How does a small protein hold a surface that is greasy in one place and charged a few residues away? That is the problem posed by this target, a SnoaL-like domain-containing protein from Fulvivirga. Oily side chains on its strands call for oily partners that shut out water. Around them sit acids and lysines, which call for opposite charge or hydrogen bonds, and exposed backbone that can hydrogen-bond too. A binder has to serve all of these at once.

The binder here is a nanobody, a single antibody domain that makes most of its contacts through three loops, CDR1, CDR2 and CDR3. The structures are computed, and every effect on binding is best read as a reasonable guess from a model, not as a measurement.

The target sequence: MSYLEKEKELQTMVNTGQLMDAFEKFYAEDVVLVEPSGDKFVGKEEARKHEIEFLGKVEAFHSAGITKITSNEEEATTCAEVWMEVTFKGMDAPMKLEQVAVKQWEGDQVKHERFYFNA

The starting nanobody, which is the first parent sequence: QVQLQESGGGLVQAGGSLRLSCAASGRTRGIYPMGWFRQAPGTEREFVAAIKVSGGSTYYADSVKGRFTISIDKAKNTVYLQMNSLKPEDTAVYYCAALDLYAPPDDALYWGQGTQVTVSS

This is the structural model for those sequences.
């Protein structure tokens, strides 16, 4: 029931190729996603479209993992340093995507997520 | 729209070196990887090398590892391919490519016009 345990469950689903299932299970209808560029996707419908568009660029999912994971349980905040190895359509090269995701939780649902990468 | 302009191709003797450049312009904010592909006459286009724009991580086809180096000048939005120890089988048109992670899938991949590299014996 801890936020750390919720984050681990979410990341395990992502790491086993269940990205959209994790998204539908854990993200609030009024979630806000913030990309490293500063672009925001407000609401689950816009966030879903963004996730589907990302998956539409992927030819193959190879592997994923967690490097670091932590939480502030009192503030309902989780941070995960994660990676994913994919081949994008038309690029024909496996590439490792690395990022930090900072989530604000409310109950069992993610209300805000901001991504960081020094890409 | 993103525009990619290659330069630096030419004729070189086997064992020689060339440096290719690819300058990106336009809406480059969402460009995550850039890379190089090549196509010899009668073959399919093949991957050569790629680099993450911000992080600098590099990826190489096995056929060029140890001989080619990809790099980036973030200030100029320019990716370079340093090609050393060139072989006749490296002869091809080299294309720069970029992927925009924020574009719809059908509009995400951009190509340059290509630059010819010819390696003579």

Residues are numbered sequentially along each chain. On the target, the oily part of the site includes Phe88, Met91, Met95 and Leu97, while Glu35, Asp39, Glu53 and Lys57 supply charge. Each trial below changes one or two binder residues and compares the variant with the parent sequence, the best design so far.

What happens if Arg29, in CDR1, gives way to the other long, positively charged side chain, Arg29→Lys?

Result: the substitution is predicted to be harmless, leaving the design about level with its parent. Arg29 forms a salt bridge with the target's Asp39, packs against the target's Ser37 and hydrogen-bonds to that serine's backbone. Lys29 keeps only the salt bridge. Retaining the positive charge opposite an acid is probably what matters most here. The parent sequence stays as it is.

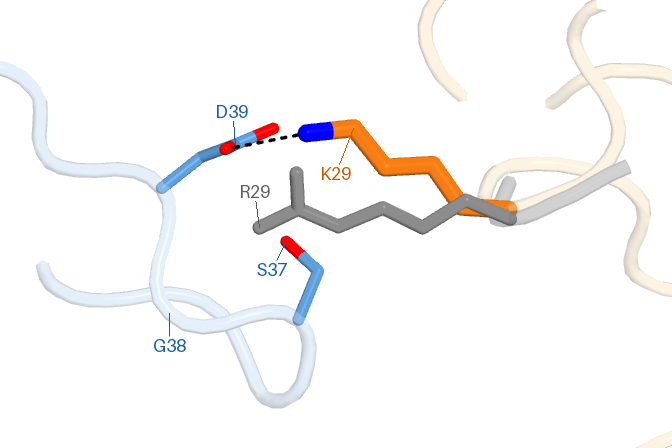
Binder Arg29→Lys near the target's Ser37, Gly38 and Asp39, with the old side chain in gray, the new one in orange and the target's residues in blue. These views use one predicted model apiece and draw its polar contacts as dashes; the text goes by what most predictions agree on, which may be fewer bonds.

Now two substitutions in CDR2 arrive together: Lys52→Leu and Gly55→Ser. Does trading a charge for an oily side chain, next to a small polar addition, pay off?

Result: the pair is predicted to be helpful, a clear gain. Lys52 has a salt bridge with the target's Glu98 and a hydrogen bond to the backbone of its Lys96; Leu52 gives up both and packs on the target's Met95 instead. Gly55 loses a backbone hydrogen bond to Ala119, and Ser55 only grazes Asn118. An oily residue against Met95 may outweigh the lost polar contacts, but the trial can't divide the credit. Both substitutions carry forward into the parent sequence.

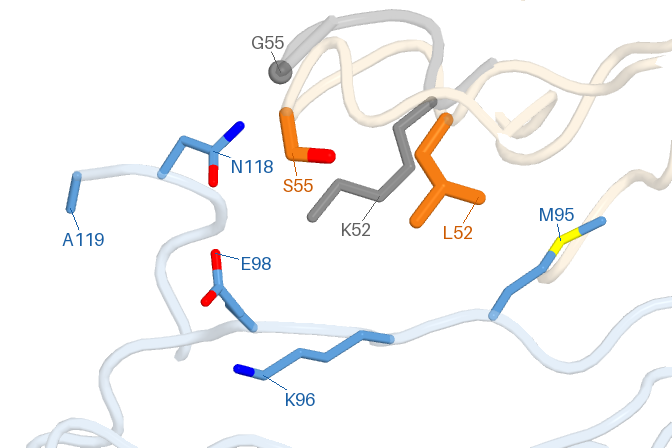
Binder Lys52→Leu and Gly55→Ser beside the target's Met95, Lys96, Glu98, Asn118 and Ala119.

Next, Tyr59→Ser in CDR2 is combined with Leu99→Arg in CDR3. Can the interface take a smaller side chain at one position and a charged one at the other?

Result: a large predicted loss. In the parent, Tyr59 packs on the target's Met95 and its side chain hydrogen-bonds to the backbone of Lys96, while Leu99 packs on Phe88. The model doesn't settle on a placement for the variant, so its new contacts can't be read. A likely reason is that oily contact disappears at both places, though the two effects can't be separated. The parent sequence is unchanged.

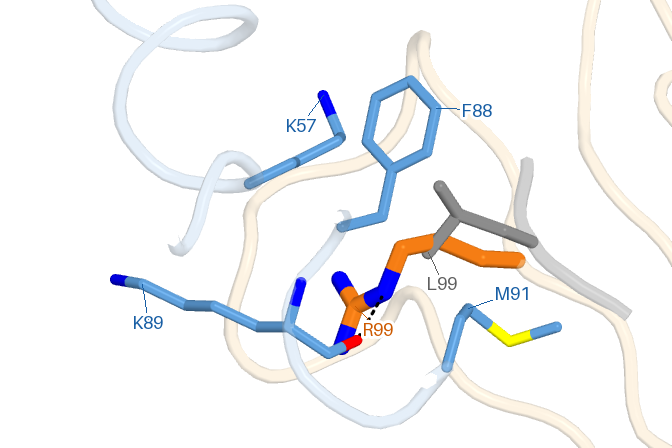
Binder Leu99→Arg near the target's Lys57, Phe88, Lys89 and Met91.

Suppose two positive charges are added, Ser54→Lys in CDR2 and Ala103→Arg in CDR3. Do they change anything?

Result: together they are predicted to be harmless, with no real difference from the parent. Residue 54 has only glancing contact with the target's Phe117 and Asn118, and as lysine it also grazes Ala119. Residue 103 hydrogen-bonds to the target's Lys57 through its own backbone, and it still does so as arginine. Little changes at the interface, which fits the flat outcome. Neither substitution is kept.

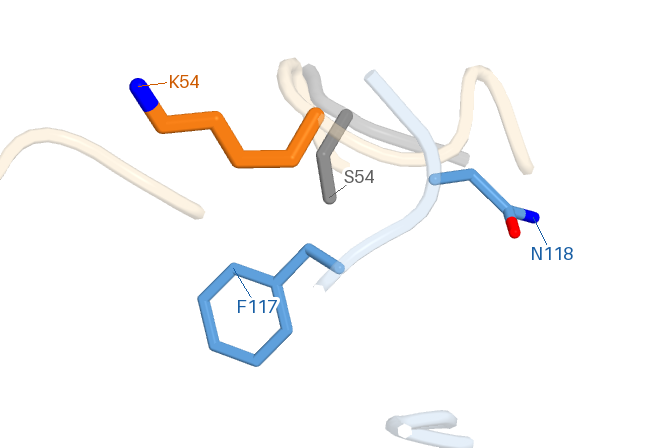
Binder Ser54→Lys beside the target's Phe117 and Asn118.

A single substitution in CDR3 comes next, Leu101→Gln. The two side chains are similar in size, but one is oily and the other polar. Does that difference matter?

Result: yes, and the predicted loss is large. Leu101 packs on the target's Phe88 and Phe117, and its backbone hydrogen-bonds to Lys57. With Gln101 the model finds no placement it trusts. Since this is the only change, the loss belongs to this position, and the probable cause is a polar group set against two aromatic rings. The parent sequence keeps Leu101.

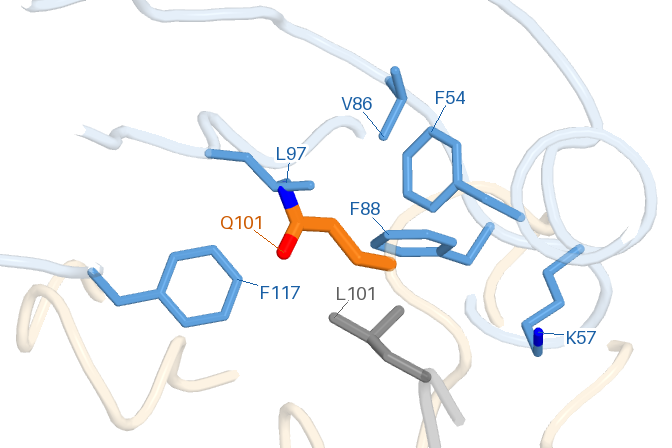
Binder Leu101→Gln, laid onto the earlier design's pose, with the target's Phe54, Lys57, Val86, Phe88, Leu97 and Phe117.

Could larger or longer oily side chains fill CDR3 better? This trial makes Leu99→Tyr and Leu109→Met together.

Result: the pair is predicted to be harmful, a plain loss. Yet the contacts look richer. Leu99 touches only the target's Phe88, whereas Tyr99 packs on Lys57, Phe88 and Met91 and its side chain hydrogen-bonds to the backbone of Lys57. Met109 keeps its parent's contact with Gly90 and adds Met91. These contacts don't explain the result, and they show that a longer list of contacts is no guarantee of a better design. The parent sequence stays.

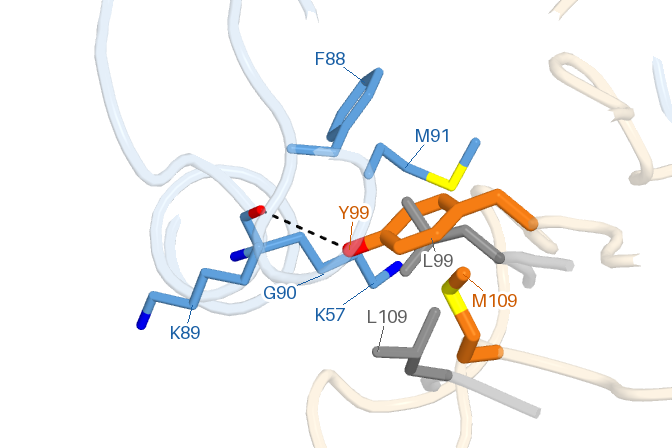
Binder Leu99→Tyr and Leu109→Met near the target's Lys57, Phe88, Lys89, Gly90 and Met91.

What if the oily side chain at position 52 in CDR2 becomes charged, Leu52→Arg, while the one at 101 in CDR3 is removed, Leu101→Gly?

Result: another large predicted loss. Leu52 packs on the target's Met95, and Leu101 packs on Phe88 and Phe117 while its backbone bonds to Lys57. The variant has no placement the model is sure of. Two oily contacts are given up at once, which plausibly accounts for the drop, though not for how much each contributes. Nothing is carried forward.

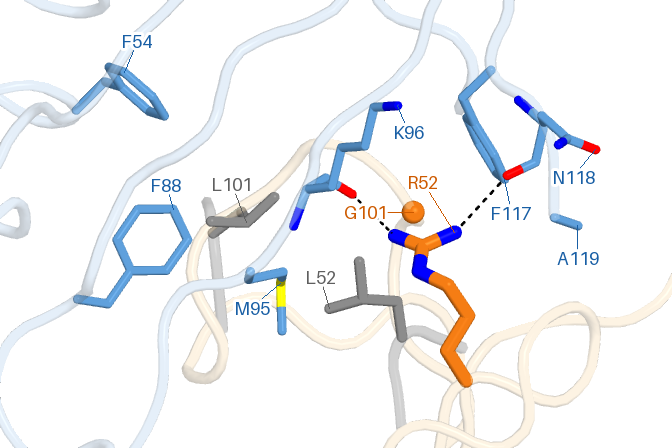
Binder Leu52→Arg and Leu101→Gly near the target's Phe54, Phe88, Met95, Lys96, Phe117, Asn118 and Ala119.

Position 101 can also change while staying oily. Here Leu101→Met is paired with Asp106→Glu, which keeps its negative charge, also in CDR3. Is the longer, more flexible side chain an improvement?

Result: the pair is predicted to be helpful, a clear gain. Met101 still packs on the target's Phe88 and still hydrogen-bonds to Lys57 through its backbone. It now also packs on Phe54 and Lys57, in exchange for the contact with Phe117. Residue 106 has no steady contact with the target before or after. The wider reach of methionine is the likelier source of the gain, but the pair was not split. Both substitutions join the parent sequence.

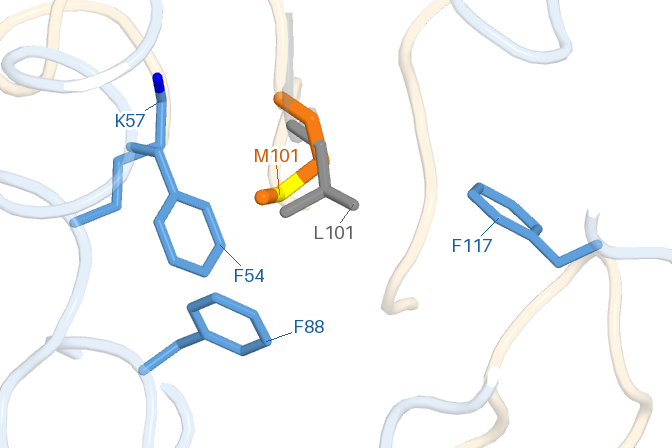
Binder Leu101→Met near the target's Phe54, Lys57, Phe88 and Phe117.

Back in CDR1, how does the site respond when Arg29 loses its charge but stays bulky, Arg29→Leu, alongside Gly56→Met in CDR2?

Result: a large predicted loss. Arg29 packs on the target's Ser37 and holds a salt bridge with Asp39; Gly56 has no steady contact. The model can't place the variant reliably. Leucine cannot pair with an acid, which may be part of the reason, but a bulky methionine in place of glycine could also contribute. The parent sequence is untouched.

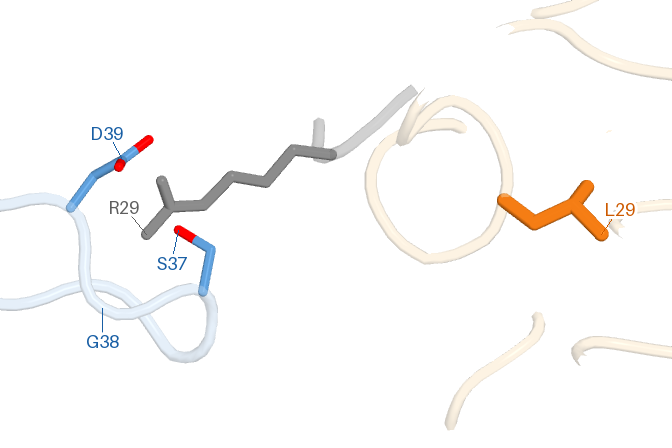
Binder Arg29→Leu, laid onto the earlier design's pose, near the target's Ser37, Gly38 and Asp39.

Two CDR2 residues now swap for other oily ones, Leu52→Ile and Tyr59→Leu. Is being oily enough?

Result: apparently not, since the predicted loss is large. Leu52 packs on the target's Met95 and Leu97. Tyr59 packs on Met95, and its side chain hydrogen-bonds to the backbone of Lys96. No dependable placement emerges for the variant. A leucine side chain cannot make tyrosine's hydrogen bond, a probable factor, though the change at 52 may matter as well. The parent keeps both residues.

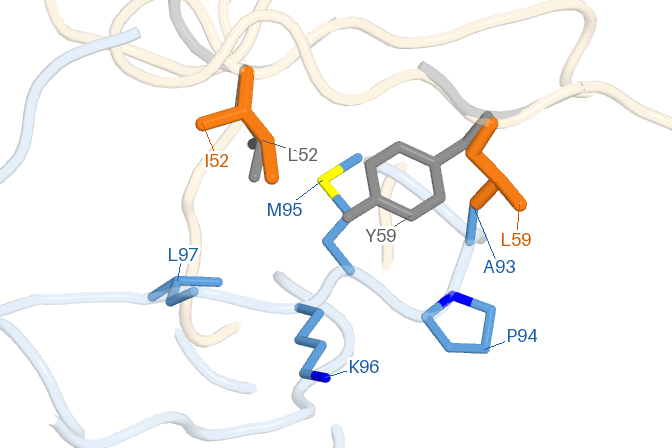
Binder Leu52→Ile and Tyr59→Leu, laid onto the earlier design's pose, with the target's Ala93, Pro94, Met95, Lys96 and Leu97.

What about Pro33→Ser in CDR1 together with Ala103→Val in CDR3?

Result: the combination is predicted to be strongly harmful. Pro33 packs on the target's Phe88 and Met95, and Ala103 hydrogen-bonds to Lys57 through its backbone. Once more the variant's placement is too uncertain to read. Serine is smaller and more polar than proline, so a weaker oily contact is one plausible cause; the valine's share is unknown. The parent sequence remains.

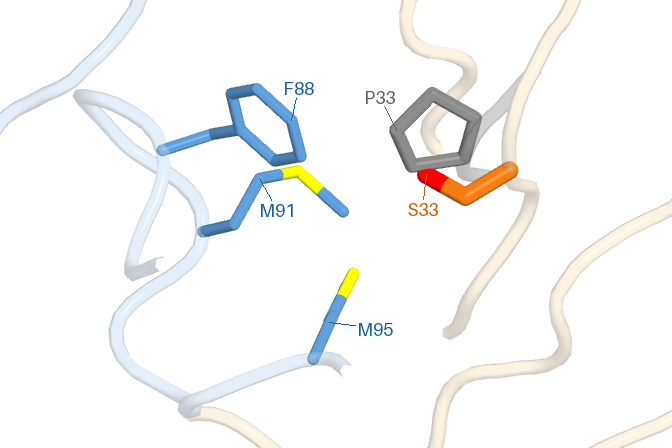
Binder Pro33→Ser near the target's Phe88, Met91 and Met95.

Arg29 returns, this time alone, with Arg29→Ser. How much does the design lean on this one side chain?

Result: heavily, by this prediction, for the loss is large. Arg29's packing on the target's Ser37 and its salt bridge with Asp39 both vanish, and Ser29 has no steady contact in their place. Elsewhere, Met101 stops packing on the target's Lys57. Serine is short and uncharged, so it cannot replace the ionic pairing. Arg29 stays in the parent sequence.

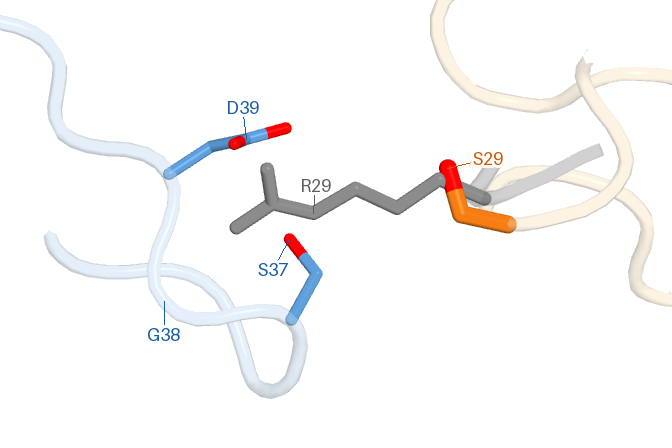
Binder Arg29→Ser near the target's Ser37, Gly38 and Asp39.

Another single substitution in CDR1, Tyr32→Leu, removes an aromatic ring and a hydroxyl but leaves an oily side chain. Gain or loss?

Result: a clear predicted gain. Tyr32 packs on the target's Leu97 and Phe117, while Leu32 packs on Leu97 alone. Nearby, Pro33 picks up contact with the target's Met91. An oily side chain evidently suffices against Leu97 in this model, but the contacts only partly explain why leucine should do better than tyrosine. Leu32 is carried forward into the parent sequence.

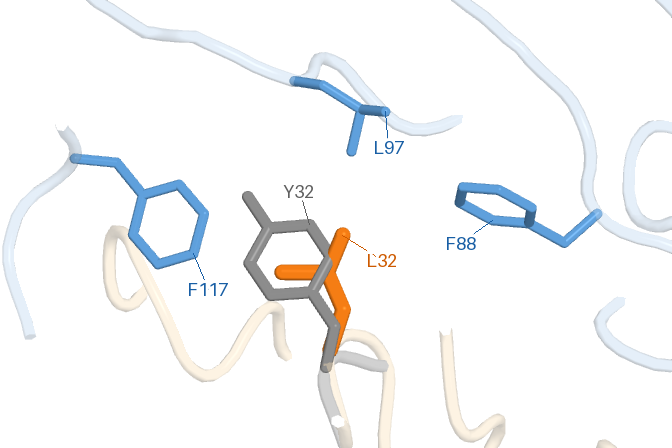
Binder Tyr32→Leu near the target's Phe88, Leu97 and Phe117.

Late in CDR3, Pro105→Tyr adds a large ring and Ala108→Glu adds a negative charge, with a target lysine close by. Do they help?

Result: the pair is predicted to be harmful, a plain loss. Pro105 packs on the target's Glu53, Gly56 and Lys57. Tyr105 keeps the first two and gains a backbone hydrogen bond to Glu53, but drops Lys57. Ala108 also packs on Lys57, whereas Glu108 makes no steady contact, so the possible charge pairing doesn't appear. Losing contact with Lys57 at both positions may be the cost. The parent sequence holds.

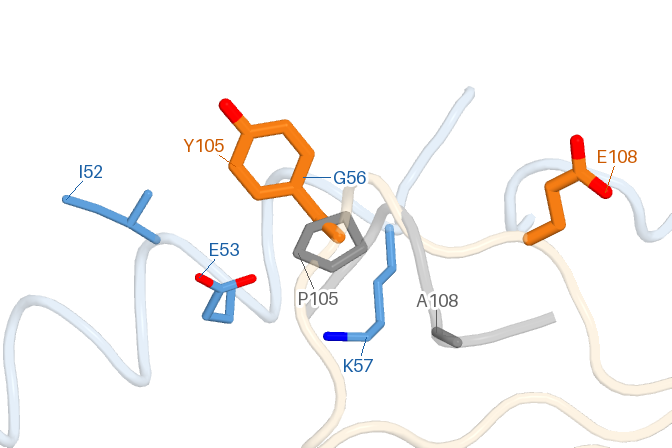
Binder Pro105→Tyr and Ala108→Glu near the target's Ile52, Glu53, Gly56 and Lys57.

Can histidine, which is only partly charged at neutral pH, stand in at position 29? Arg29→His is tried with Pro104→Lys in CDR3.

Result: together they are predicted to be harmful, again a plain loss. The salt bridge from Arg29 to the target's Asp39 is gone, and His29 merely brushes Ser37 and Asp39. Residue 104 has slight contact with the target's Glu53 and Lys57 both before and after. The weaker charge at 29 is a reasonable suspect, though the lysine at 104 can't be cleared. Neither change is kept.

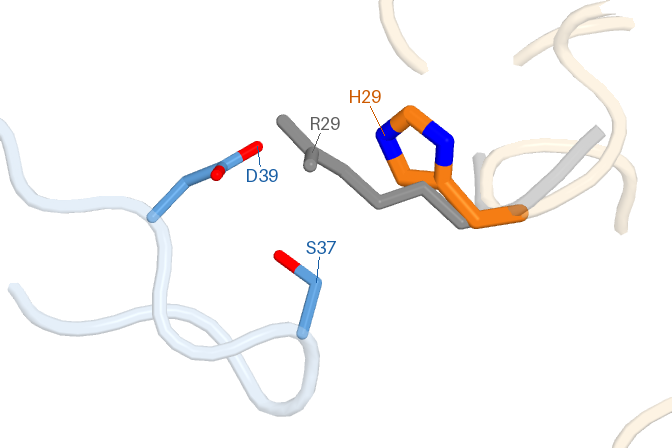
Binder Arg29→His near the target's Ser37 and Asp39.

This trial puts serine at position 29 again, now in the newer parent, and restores leucine at 101: Arg29→Ser with Met101→Leu. What should follow?

Result: a plain predicted loss. Ser29 makes no steady contact, so the salt bridge with the target's Asp39 is lost. Leu101 keeps its backbone hydrogen bond to Lys57 and its packing on Phe88, but not methionine's packing on Phe54 and Lys57. Lost charge pairing and lost oily contact both fit the outcome, and their shares can't be told apart. The parent sequence stands.

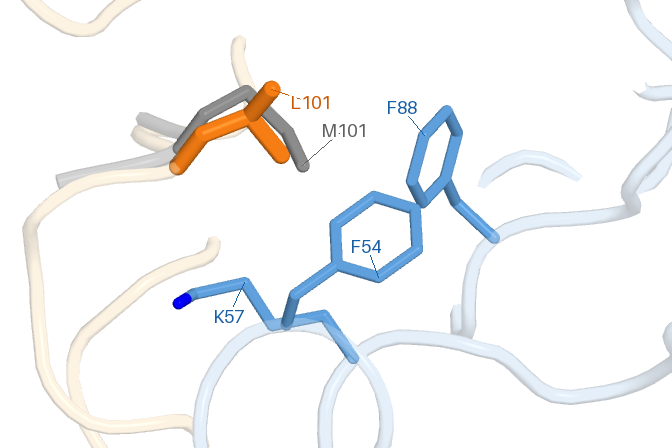
Binder Met101→Leu near the target's Phe54, Lys57 and Phe88.

Finally, what if the charge at position 29 is reversed, Arg29→Asp, while Pro105→Gly strips a side chain from CDR3?

Result: the pair is predicted to be harmful, a plain loss. Asp29 sits near the target's Asp39, where like charges should repel. Gly105 hydrogen-bonds to the target's Glu53 through its backbone but loses proline's packing on Glu53, Gly56 and Lys57. Tyr102 also stops packing on the target's Ser37. Either substitution could be responsible. The parent sequence is unchanged.

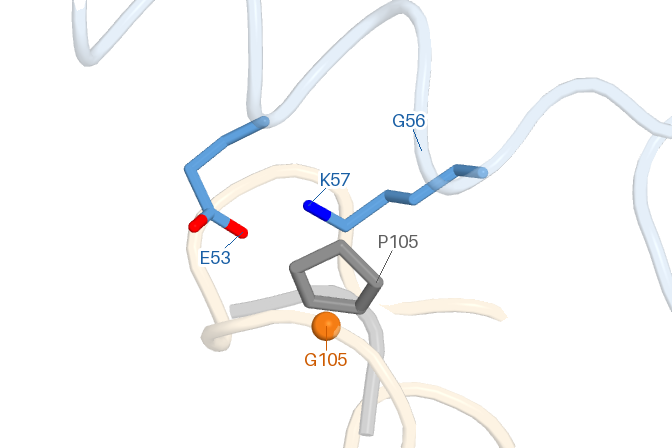
Binder Pro105→Gly near the target's Glu53, Gly56 and Lys57.

The best design overall is therefore the parent sequence that took in Tyr32→Leu. It differs from the starting nanobody by that substitution plus Lys52→Leu, Gly55→Ser, Leu101→Met and Asp106→Glu. Compared with the start it is a large predicted gain, and its modelled interface carries moderate confidence.

The final sequence: QVQLQESGGGLVQAGGSLRLSCAASGRTRGILPMGWFRQAPGTEREFVAAILVSSGSTYYADSVKGRFTISIDKAKNTVYLQMNSLKPEDTAVYYCAALDMYAPPEDALYWGQGTQVTVSS

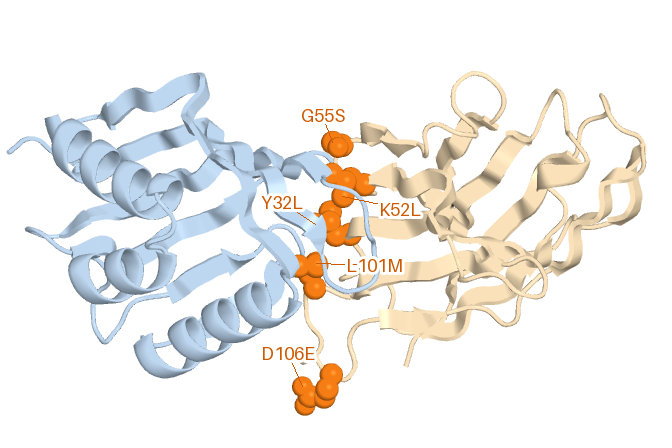
The whole final complex, with the target in pale blue, the binder in pale orange and the side chains that differ from the start as orange spheres.

What does this target want from a binder? The predictions favor a positive charge at position 29, facing the target's Asp39. Arginine is the residue kept, lysine is harmless in the starting sequence, and serine alone is a large loss. Leucine, histidine and aspartate also fare badly there, though each was tested with a partner.

Against the target's oily strands, the predictions favor oily side chains. Position 101 gives the firmest lesson: glutamine alone is strongly harmful, and methionine appears in a winning pair. Leucine at 32 does better than tyrosine on its own. Leucine at 52 belongs to a winning pair, while arginine and isoleucine there appear only in losing ones. Pro33 and Leu99 also seem worth keeping, with less certainty, because their replacements were always tested in company.

Tyr59 seems to need both its ring and its hydroxyl, since it packs on Met95 and hydrogen-bonds to the Lys96 backbone; serine and leucine each sit in a strongly harmful pair. Around the target's Lys57, the predictions favor the compact Pro105 and Ala108, again with doubt about each one's share. The backbone bond from residue 103 survives a change to arginine, and position 54 tolerates lysine in the same trial.

What to avoid, then, is a neutral or negative side chain at 29, and a polar, charged or missing one where the binder meets Phe88 and Met95. Nor should extra contacts be trusted for their own sake: tyrosine at 99 makes more of them, in a pair that is still predicted to lose.